Interviewer: What is the target?

Designer: An anti-sigma factor antagonist from Actinokineospora, possibly just one domain of it. The binder is a nanobody, and it sits on a mostly helical patch.

Interviewer: The target sequence is: MTEPDEPTTAVTEPAMVVPGLEVTARQASVDTVILLVTGEIDMLTAPSLDRSLAETADGGHRRVVVDLSGVTFLSSAGITILVQHTANAAARGVRLPIVASATAVLRPLELTGLNTELDLHGTVDEAVHDA

The starting nanobody, numbered sequentially rather than by an antibody scheme, is: QVQLQESGGGLVQAGGSLRLSCAASGRLDSLAAMGWFRQAPGKEREFVATVIVDVDFAVYADFVKGRFTLSRDNAKNMVYLQMNSLKPEDTAVYYCGASDDLLLLRRPEGYPYWGQGTQVTVSS

Predicted complex (target, then binder):
Amino acid sequence: MTEPDEPTTAVTEPAMVVPGLEVTARQASVDTVILLVTGEIDMLTAPSLDRSLAETADGGHRRVVVDLSGVTFLSSAGITILVQHTANAAARGVRLPIVASATAVLRPLELTGLNTELDLHGTVDEAVHDA
Amino acid sequence: QVQLQESGGGLVQAGGSLRLSCAASGRLDSLAAMGWFRQAPGKEREFVATVIVDVDFAVYADFVKGRFTLSRDNAKNMVYLQMNSLKPEDTAVYYCGASDDLLLLRRPEGYPYWGQGTQVTVSS
Repeated sequence: MTEPDEPTTAVTEPAMVVPGLEVTARQASVDTVILLVTGEIDMLTAPSLDRSLAETADGGHRRVVVDLSGVTFLSSAGITILVQHTANAAARGVRLPIVASATAVLRPLELTGLNTELDLHGTVDEAVHDA
Repeated sequence: QVQLQESGGGLVQAGGSLRLSCAASGRLDSLAAMGWFRQAPGKEREFVATVIVDVDFAVYADFVKGRFTLSRDNAKNMVYLQMNSLKPEDTAVYYCGASDDLLLLRRPEGYPYWGQGTQVTVSS
């Protein structure tokens, strides 16, 4: 029996609808959801990240962790999405910790000077437990 | 290709308020950031605040946080700096800067376009 030619997730929001980027969500607790972002964030994929963050914001969580540990490229388009959603979350009293440890993510943030506008953590454990 | 014109400077007593304006004209299709810097006599040009145009997100220097508010009028390509609770140390020439990218947003070197400046003087 062969697997279906079309993946079952081809029509769902976090699936591989946009080549190069995958965003998956898991509930870490009643108040906390973790978005694991894997791949490249560029002009073509950034809208998919934006959509995932917006949909997660509608979920009513007090903490949304954006885990960028699997991200291999971060463009200015991605940075603007991250700062926008950080500001939107703050306006609603929601924490949006961002996990970033790789040079591919940290260097572009430092070069723009926008790293100071984000709630950055080196690990998921730090992001989930930070007060 | 971008022209900037500041206005709204003046003399004000400590504790007072001023609102600076910066009008952008010319080729604005690539404009990524617009912001304010200031320069007191004998000092280097210092970052005050900037806005990322595409998302209307403002970044502020620590020394002005809570006292100054940056806002933008998208229809008129205007950026405003509302300055409240002014102190004598805020006295400087205030410059509007603009850039086509998001590199070095907190540094003068990140901004290829500048206005002529507007003087703000805060008396004690």

How do they meet?

Designer: The binder's CDR2 lies against the target's Thr80, Val83, Gln84, Leu114 and Glu117, while CDR3 hydrogen-bonds along the target's stretch from Leu111 to Thr116. All structures and binding changes here are computed, not measured in a lab.

Interviewer: Is the mutant with aspartate in place of CDR3's Glu109 a stronger binder?

Designer: No, it's predicted to bind about as well. Neither acid makes steady contact with the target.

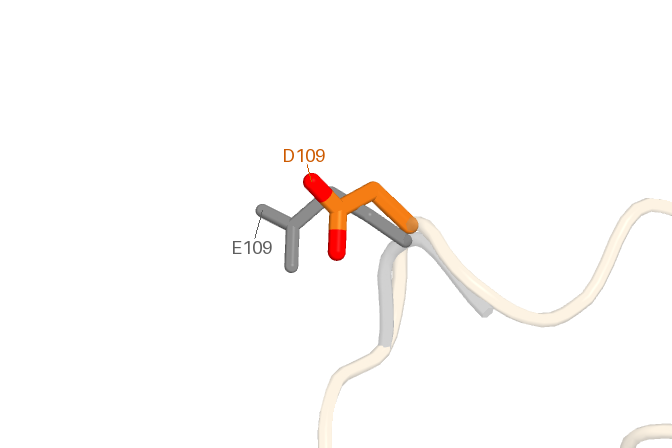
Aspartate in place of Glu109, with the old side chain gray and the new orange; target residues, blue elsewhere, are too distant to draw. These views use one predicted model apiece and draw its polar contacts as dashes; the text follows the consensus of the predictions, so the two can differ.

Interviewer: I only have budget for improvements. Does isoleucine in place of CDR3's Ser99 qualify?

Designer: It doesn't; predicted binding is flat. Neither residue engages the target. The binder's Leu103 gains contact with the target's Leu111, but its Leu105 loses a backbone hydrogen bond to the target's Thr112.

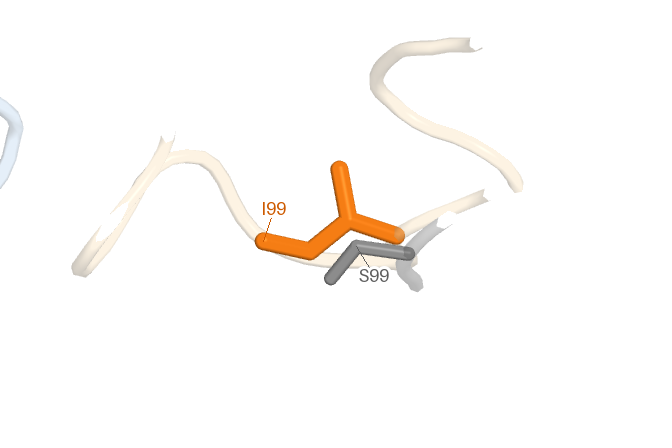
Isoleucine in place of Ser99, with no target residue in range.

Interviewer: Take asparagine in place of Val55, isoleucine in place of Phe57 and asparagine in place of Leu102 together. Tighter or looser?

Designer: Far looser, by prediction, with no reliable pose. In CDR2, Val55 lay against the target's Thr80 and Gln84, and Phe57 against its Val83, Ala87 and Glu117. CDR3's Leu102 only grazed the surface. Losing hydrophobic coverage may explain it, but I can't single out one mutation.

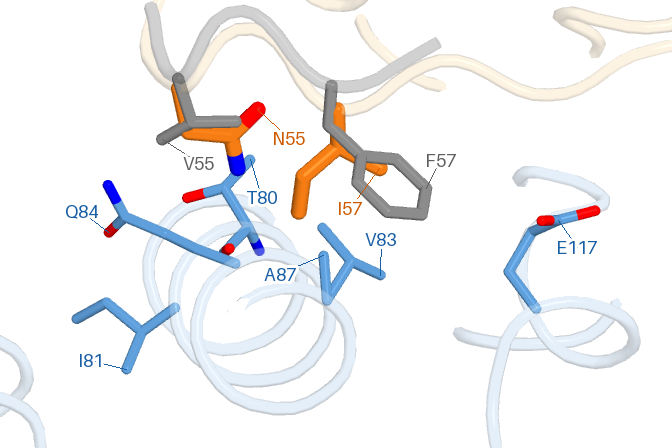
Isoleucine in place of Phe57 and asparagine in place of Val55, overlaid on the earlier pose near the target's Thr80, Val83, Gln84 and Glu117.

Interviewer: What does isoleucine in place of CDR1's Leu31 do to binding?

Designer: Essentially nothing, in the prediction. Neither side chain has a lasting target contact.

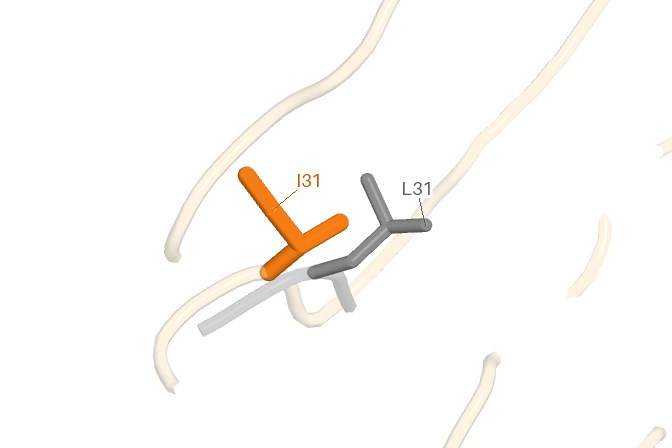
Isoleucine in place of Leu31, with no target residue nearby.

Interviewer: Does arginine in place of Phe57 weaken binding?

Designer: Yes, it's predicted to be far weaker, and no dependable pose emerges. Arginine might seem a partner for the target's Glu117, but the ring also covered its Val83 and Ala87, which probably suit a charged group poorly.

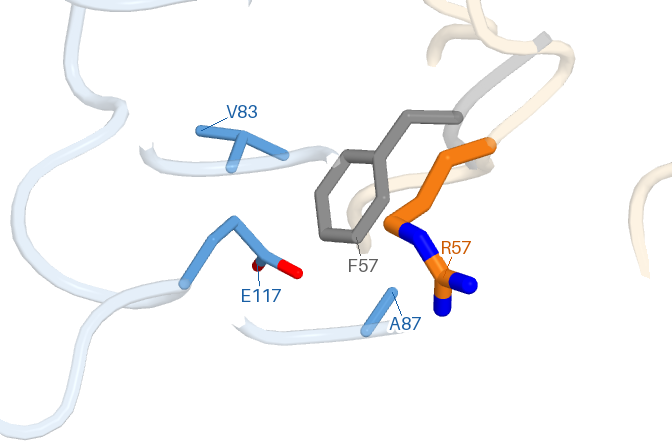
Arginine in place of Phe57, by the target's Val83, Ala87 and Glu117.

Interviewer: Is a mutant with glutamate in place of Asp54, proline in place of Ala58 and methionine in place of Leu105 stronger?

Designer: Yes, it's predicted stronger and becomes the running best. In CDR2, the longer Glu54 reaches the target's Thr80, while position 58 stays out of contact. In CDR3, Met105 keeps leucine's contact with the target's Leu114 and rests against its Thr112 instead of hydrogen-bonding there. The binder's Leu103 and Arg106 gain contacts with the target's Pro108 and Thr112, respectively, though other CDR3 hydrogen bonds go. Better packing may outweigh those losses, but the credit belongs to the set.

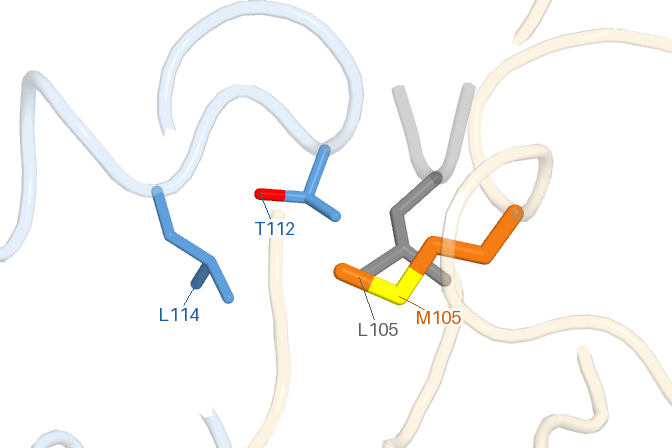
Methionine in place of Leu105, beside the target's Thr112 and Leu114.

Interviewer: Does tyrosine in place of Arg106 earn a place in my budget?

Designer: It doesn't; predicted binding goes down. Arginine lay across the target's Thr112 and Gly113. Tyrosine keeps the glycine contact and hydrogen-bonds to the target's Glu117, but the binder's Glu54, Phe57 and Leu103 lose contacts. The rigid ring may shift the fit.

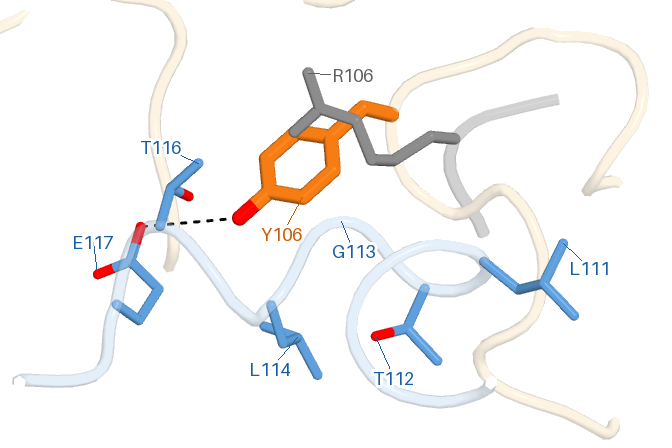
Tyrosine in place of Arg106, near the target's Thr112, Gly113 and Glu117.

Interviewer: Relative to the running best, is glutamine in place of Leu103 tighter or looser?

Designer: Looser, as modelled. Leucine rested on the target's Pro108, whereas glutamine meets its Thr112. Proline's nonpolar ring probably favors a hydrophobic partner.

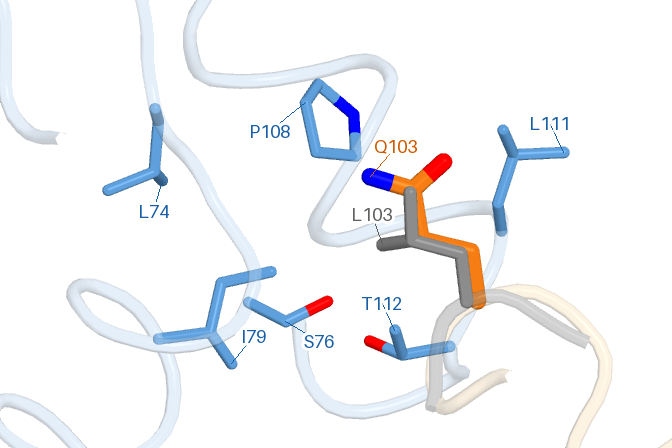
Glutamine in place of Leu103, near the target's Pro108, Leu111 and Thr112.

Interviewer: What consequence does glutamate in place of CDR3's Asp100 have?

Designer: Predicted binding is about unchanged. The longer acid still finds no steady partner on the target.

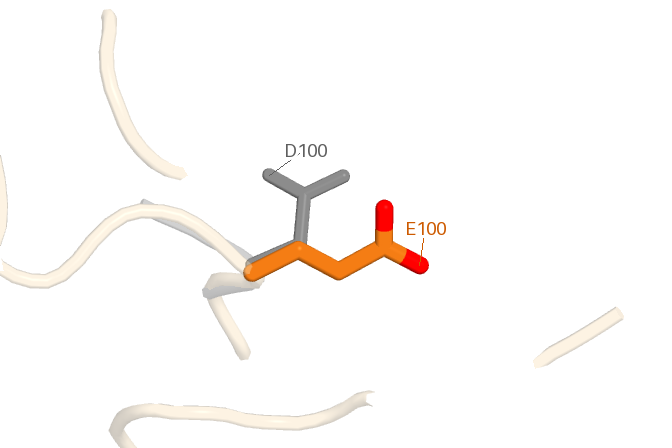
Glutamate in place of Asp100, with no target residue close enough to draw.

Interviewer: Does isoleucine in place of Ser99 make the current running best weaker?

Designer: No, it's predicted stronger, and we keep it. The contacts don't explain this: Ile99 remains off the target, and the binder's Met105 even loses touch with the target's Leu114. The mutation was neutral earlier, so its effect seems to depend on the surrounding sequence.

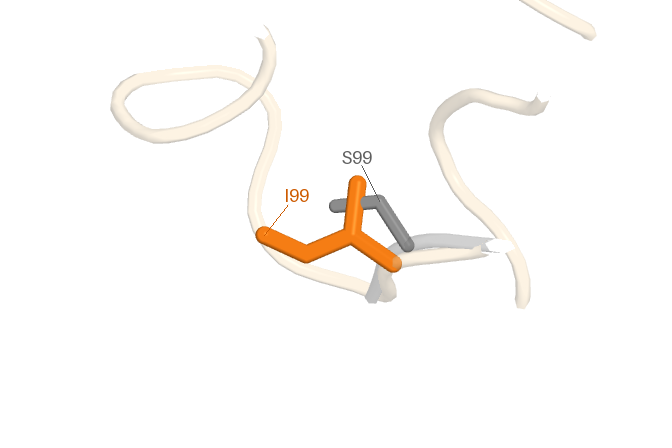
Isoleucine in place of Ser99, with no target residue within reach.

Interviewer: Is the mutant with proline in place of Met105 stronger?

Designer: No, it's predicted far weaker, with no trustworthy pose. Methionine lay against the target's Thr112. Proline removes that reach and the backbone NH, and may distort CDR3.

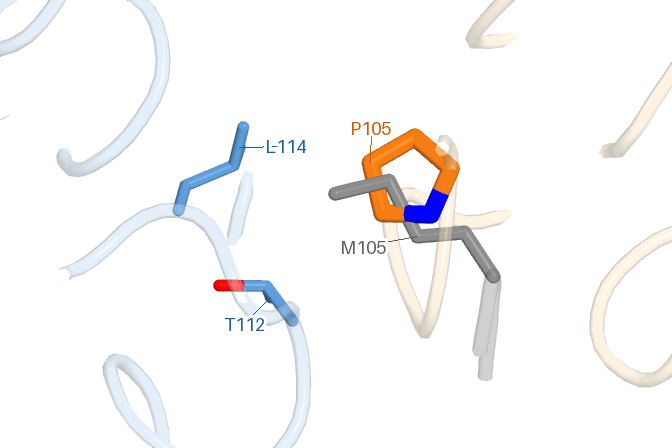
Proline in place of Met105, near the target's Thr112 and Leu114.

Interviewer: Does tyrosine in place of Phe57 qualify as an improvement?

Designer: It doesn't; computed binding drops. The ring still meets the target's Val83 and Glu117 and adds a hydrogen bond to the latter, but loses the target's Leu114. That bond may not repay the cost of taking a hydroxyl out of water.

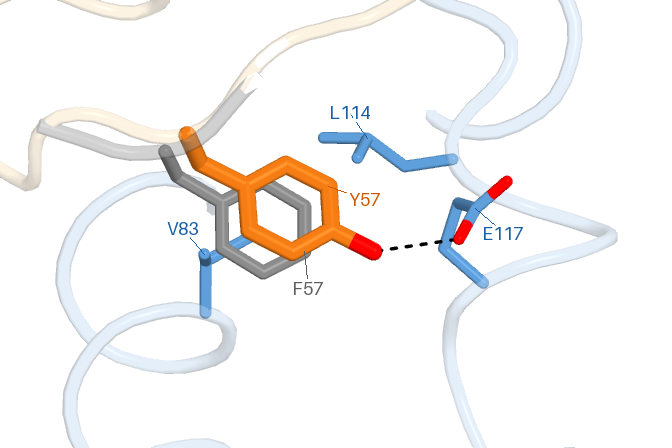
Tyrosine in place of Phe57, among the target's Val83, Leu114 and Glu117.

Interviewer: Combine aspartate in place of Glu54, valine in place of Leu102 and glutamine in place of Arg106. Tighter or looser?

Designer: Predicted looser. Glu54 and Leu102 touched the target's Thr80 and Ser76, respectively, and their shorter replacements only brush the surface. Gln106 hydrogen-bonds to the backbone of the target's Thr112 but leaves its Gly113. Lost reach is a plausible cause, though the mutations aren't separated.

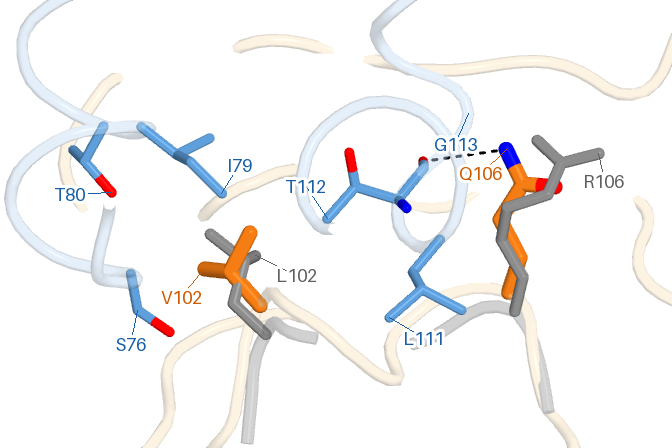
Glutamine in place of Arg106 and valine in place of Leu102, near the target's Ser76, Thr80, Thr112 and Gly113.

Interviewer: What follows from aspartate in place of CDR3's Arg107?

Designer: Predicted binding becomes stronger, making this the running best. Neither residue holds onto the target, but the neighboring Arg106 gains hydrogen bonds to the backbone of the target's Glu110 and Leu111. Reversing the adjacent charge may help position that arginine.

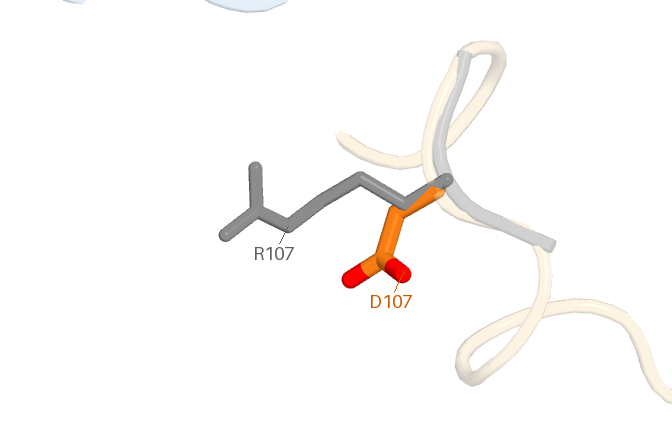
Aspartate in place of Arg107, with no target residue in range.

Interviewer: Does serine in place of Leu102 make a weaker binder?

Designer: Yes, far weaker by prediction, and the pose becomes uncertain. Leucine sat against the target's Ser76, and serine is probably too small and polar to fill that space.

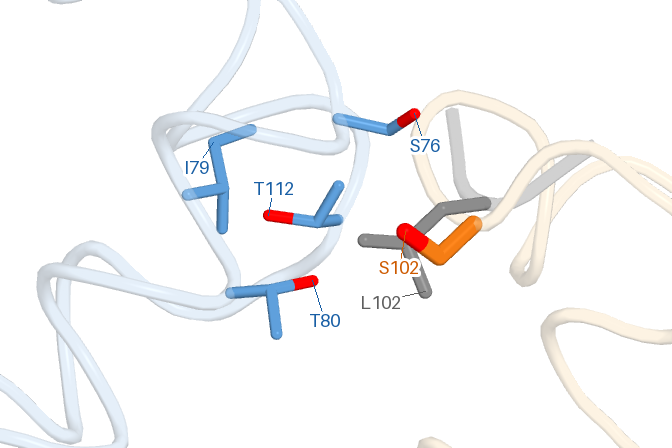
Serine in place of Leu102, near the target's Ser76, Ile79, Thr80 and Thr112.

Interviewer: Is tyrosine in place of Leu102 stronger?

Designer: No, it's also predicted far weaker. It goes beyond the target's Ser76 to touch Ile79 and Thr112, and hydrogen-bonds to the target's Ser76 and Thr80. But the binder's Leu103 leaves the target's Pro108 for Ser76. The bulky ring may displace the loop despite those extra contacts.

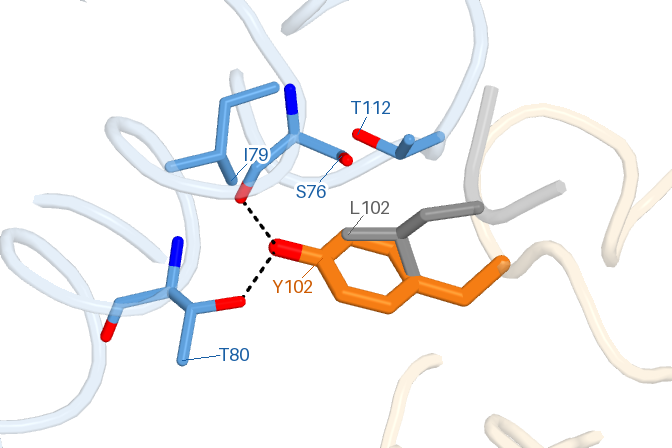
Tyrosine in place of Leu102, beside the target's Ser76, Ile79, Thr80 and Thr112.

Interviewer: Should I budget for isoleucine in place of Leu31, valine in place of Ile99 and isoleucine in place of Met105 together?

Designer: No, predicted binding falls. Positions 31 and 99 stay off the target, and Ile105 touches the target's Thr112 as methionine did. The contacts reveal neither a cause nor which mutation matters.

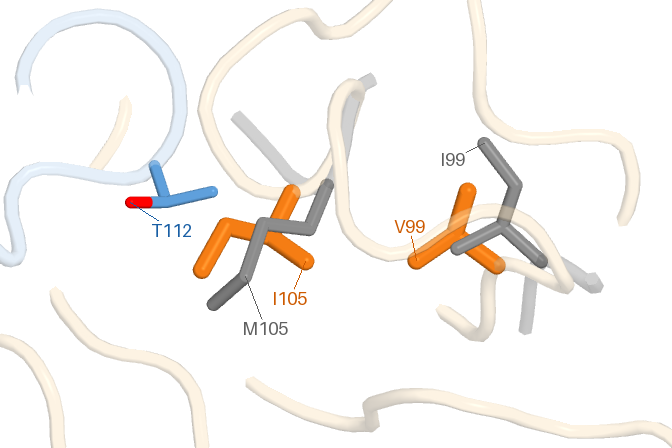
Isoleucine in place of Met105 and valine in place of Ile99, with the target's Thr112.

Interviewer: On this running best, is tyrosine in place of Phe57 tighter or looser?

Designer: Again predicted looser. It hydrogen-bonds to the target's Glu117 and this time keeps all of phenylalanine's contacts, so losing the target's Leu114 can't explain both results. The binder's Val59 leaves the target's Gly113, and Arg106 loses its bonds to the target's backbone. The hydroxyl seems a poor fit in either setting.

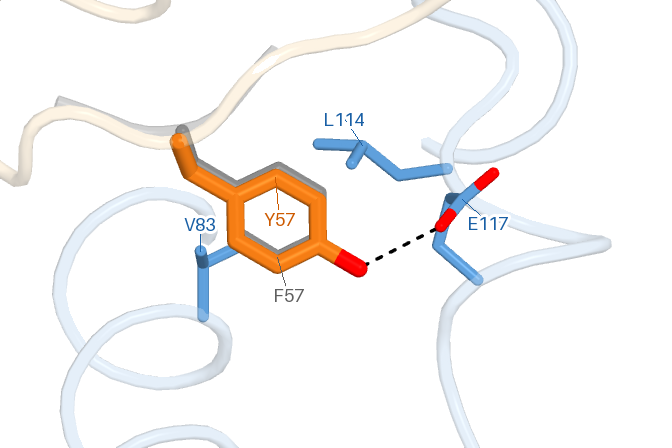
Tyrosine in place of Phe57, against the target's Val83, Leu114 and Glu117.

Interviewer: Which design is best overall?

Designer: The one carrying Glu54, Pro58, Ile99, Met105 and Asp107. It's predicted to bind far better than the start, with a confidently modelled interface.

Its sequence is: QVQLQESGGGLVQAGGSLRLSCAASGRLDSLAAMGWFRQAPGKEREFVATVIVEVDFPVYADFVKGRFTLSRDNAKNMVYLQMNSLKPEDTAVYYCGAIDDLLLMRDPEGYPYWGQGTQVTVSS

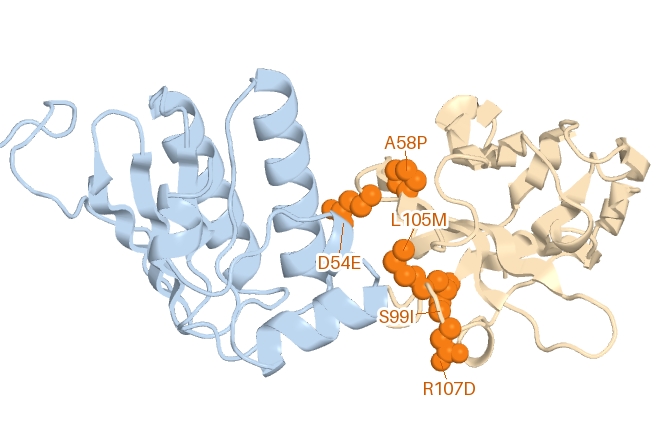
The final complex, with the target pale blue, the binder pale orange and the changed side chains as orange spheres.

Interviewer: So what does this target want from a binder?

Designer: The predictions favor hydrophobic CDR2 coverage of the target's Val83 and Leu114, with phenylalanine at 57 flanked by Ile52, Val55 and Val59. The binder's Glu54 reaches the target's Thr80, and its framework Lys65 forms a salt bridge with the target's Glu117.

In CDR3, they favor medium-sized nonpolar side chains: Leu102 at the target's Ser76, Leu103 at its Pro108 and Met105 at its Thr112. Arg106 supplies hydrogen bonds to the target's backbone, apparently helped by Asp107, which, like Ile99, seems to act indirectly.

They disfavor arginine or tyrosine at 57, serine or tyrosine at 102, glutamine at 103, proline at 105 and tyrosine at 106. An added hydrogen bond is no reason to expect tighter binding if it disturbs the surrounding fit.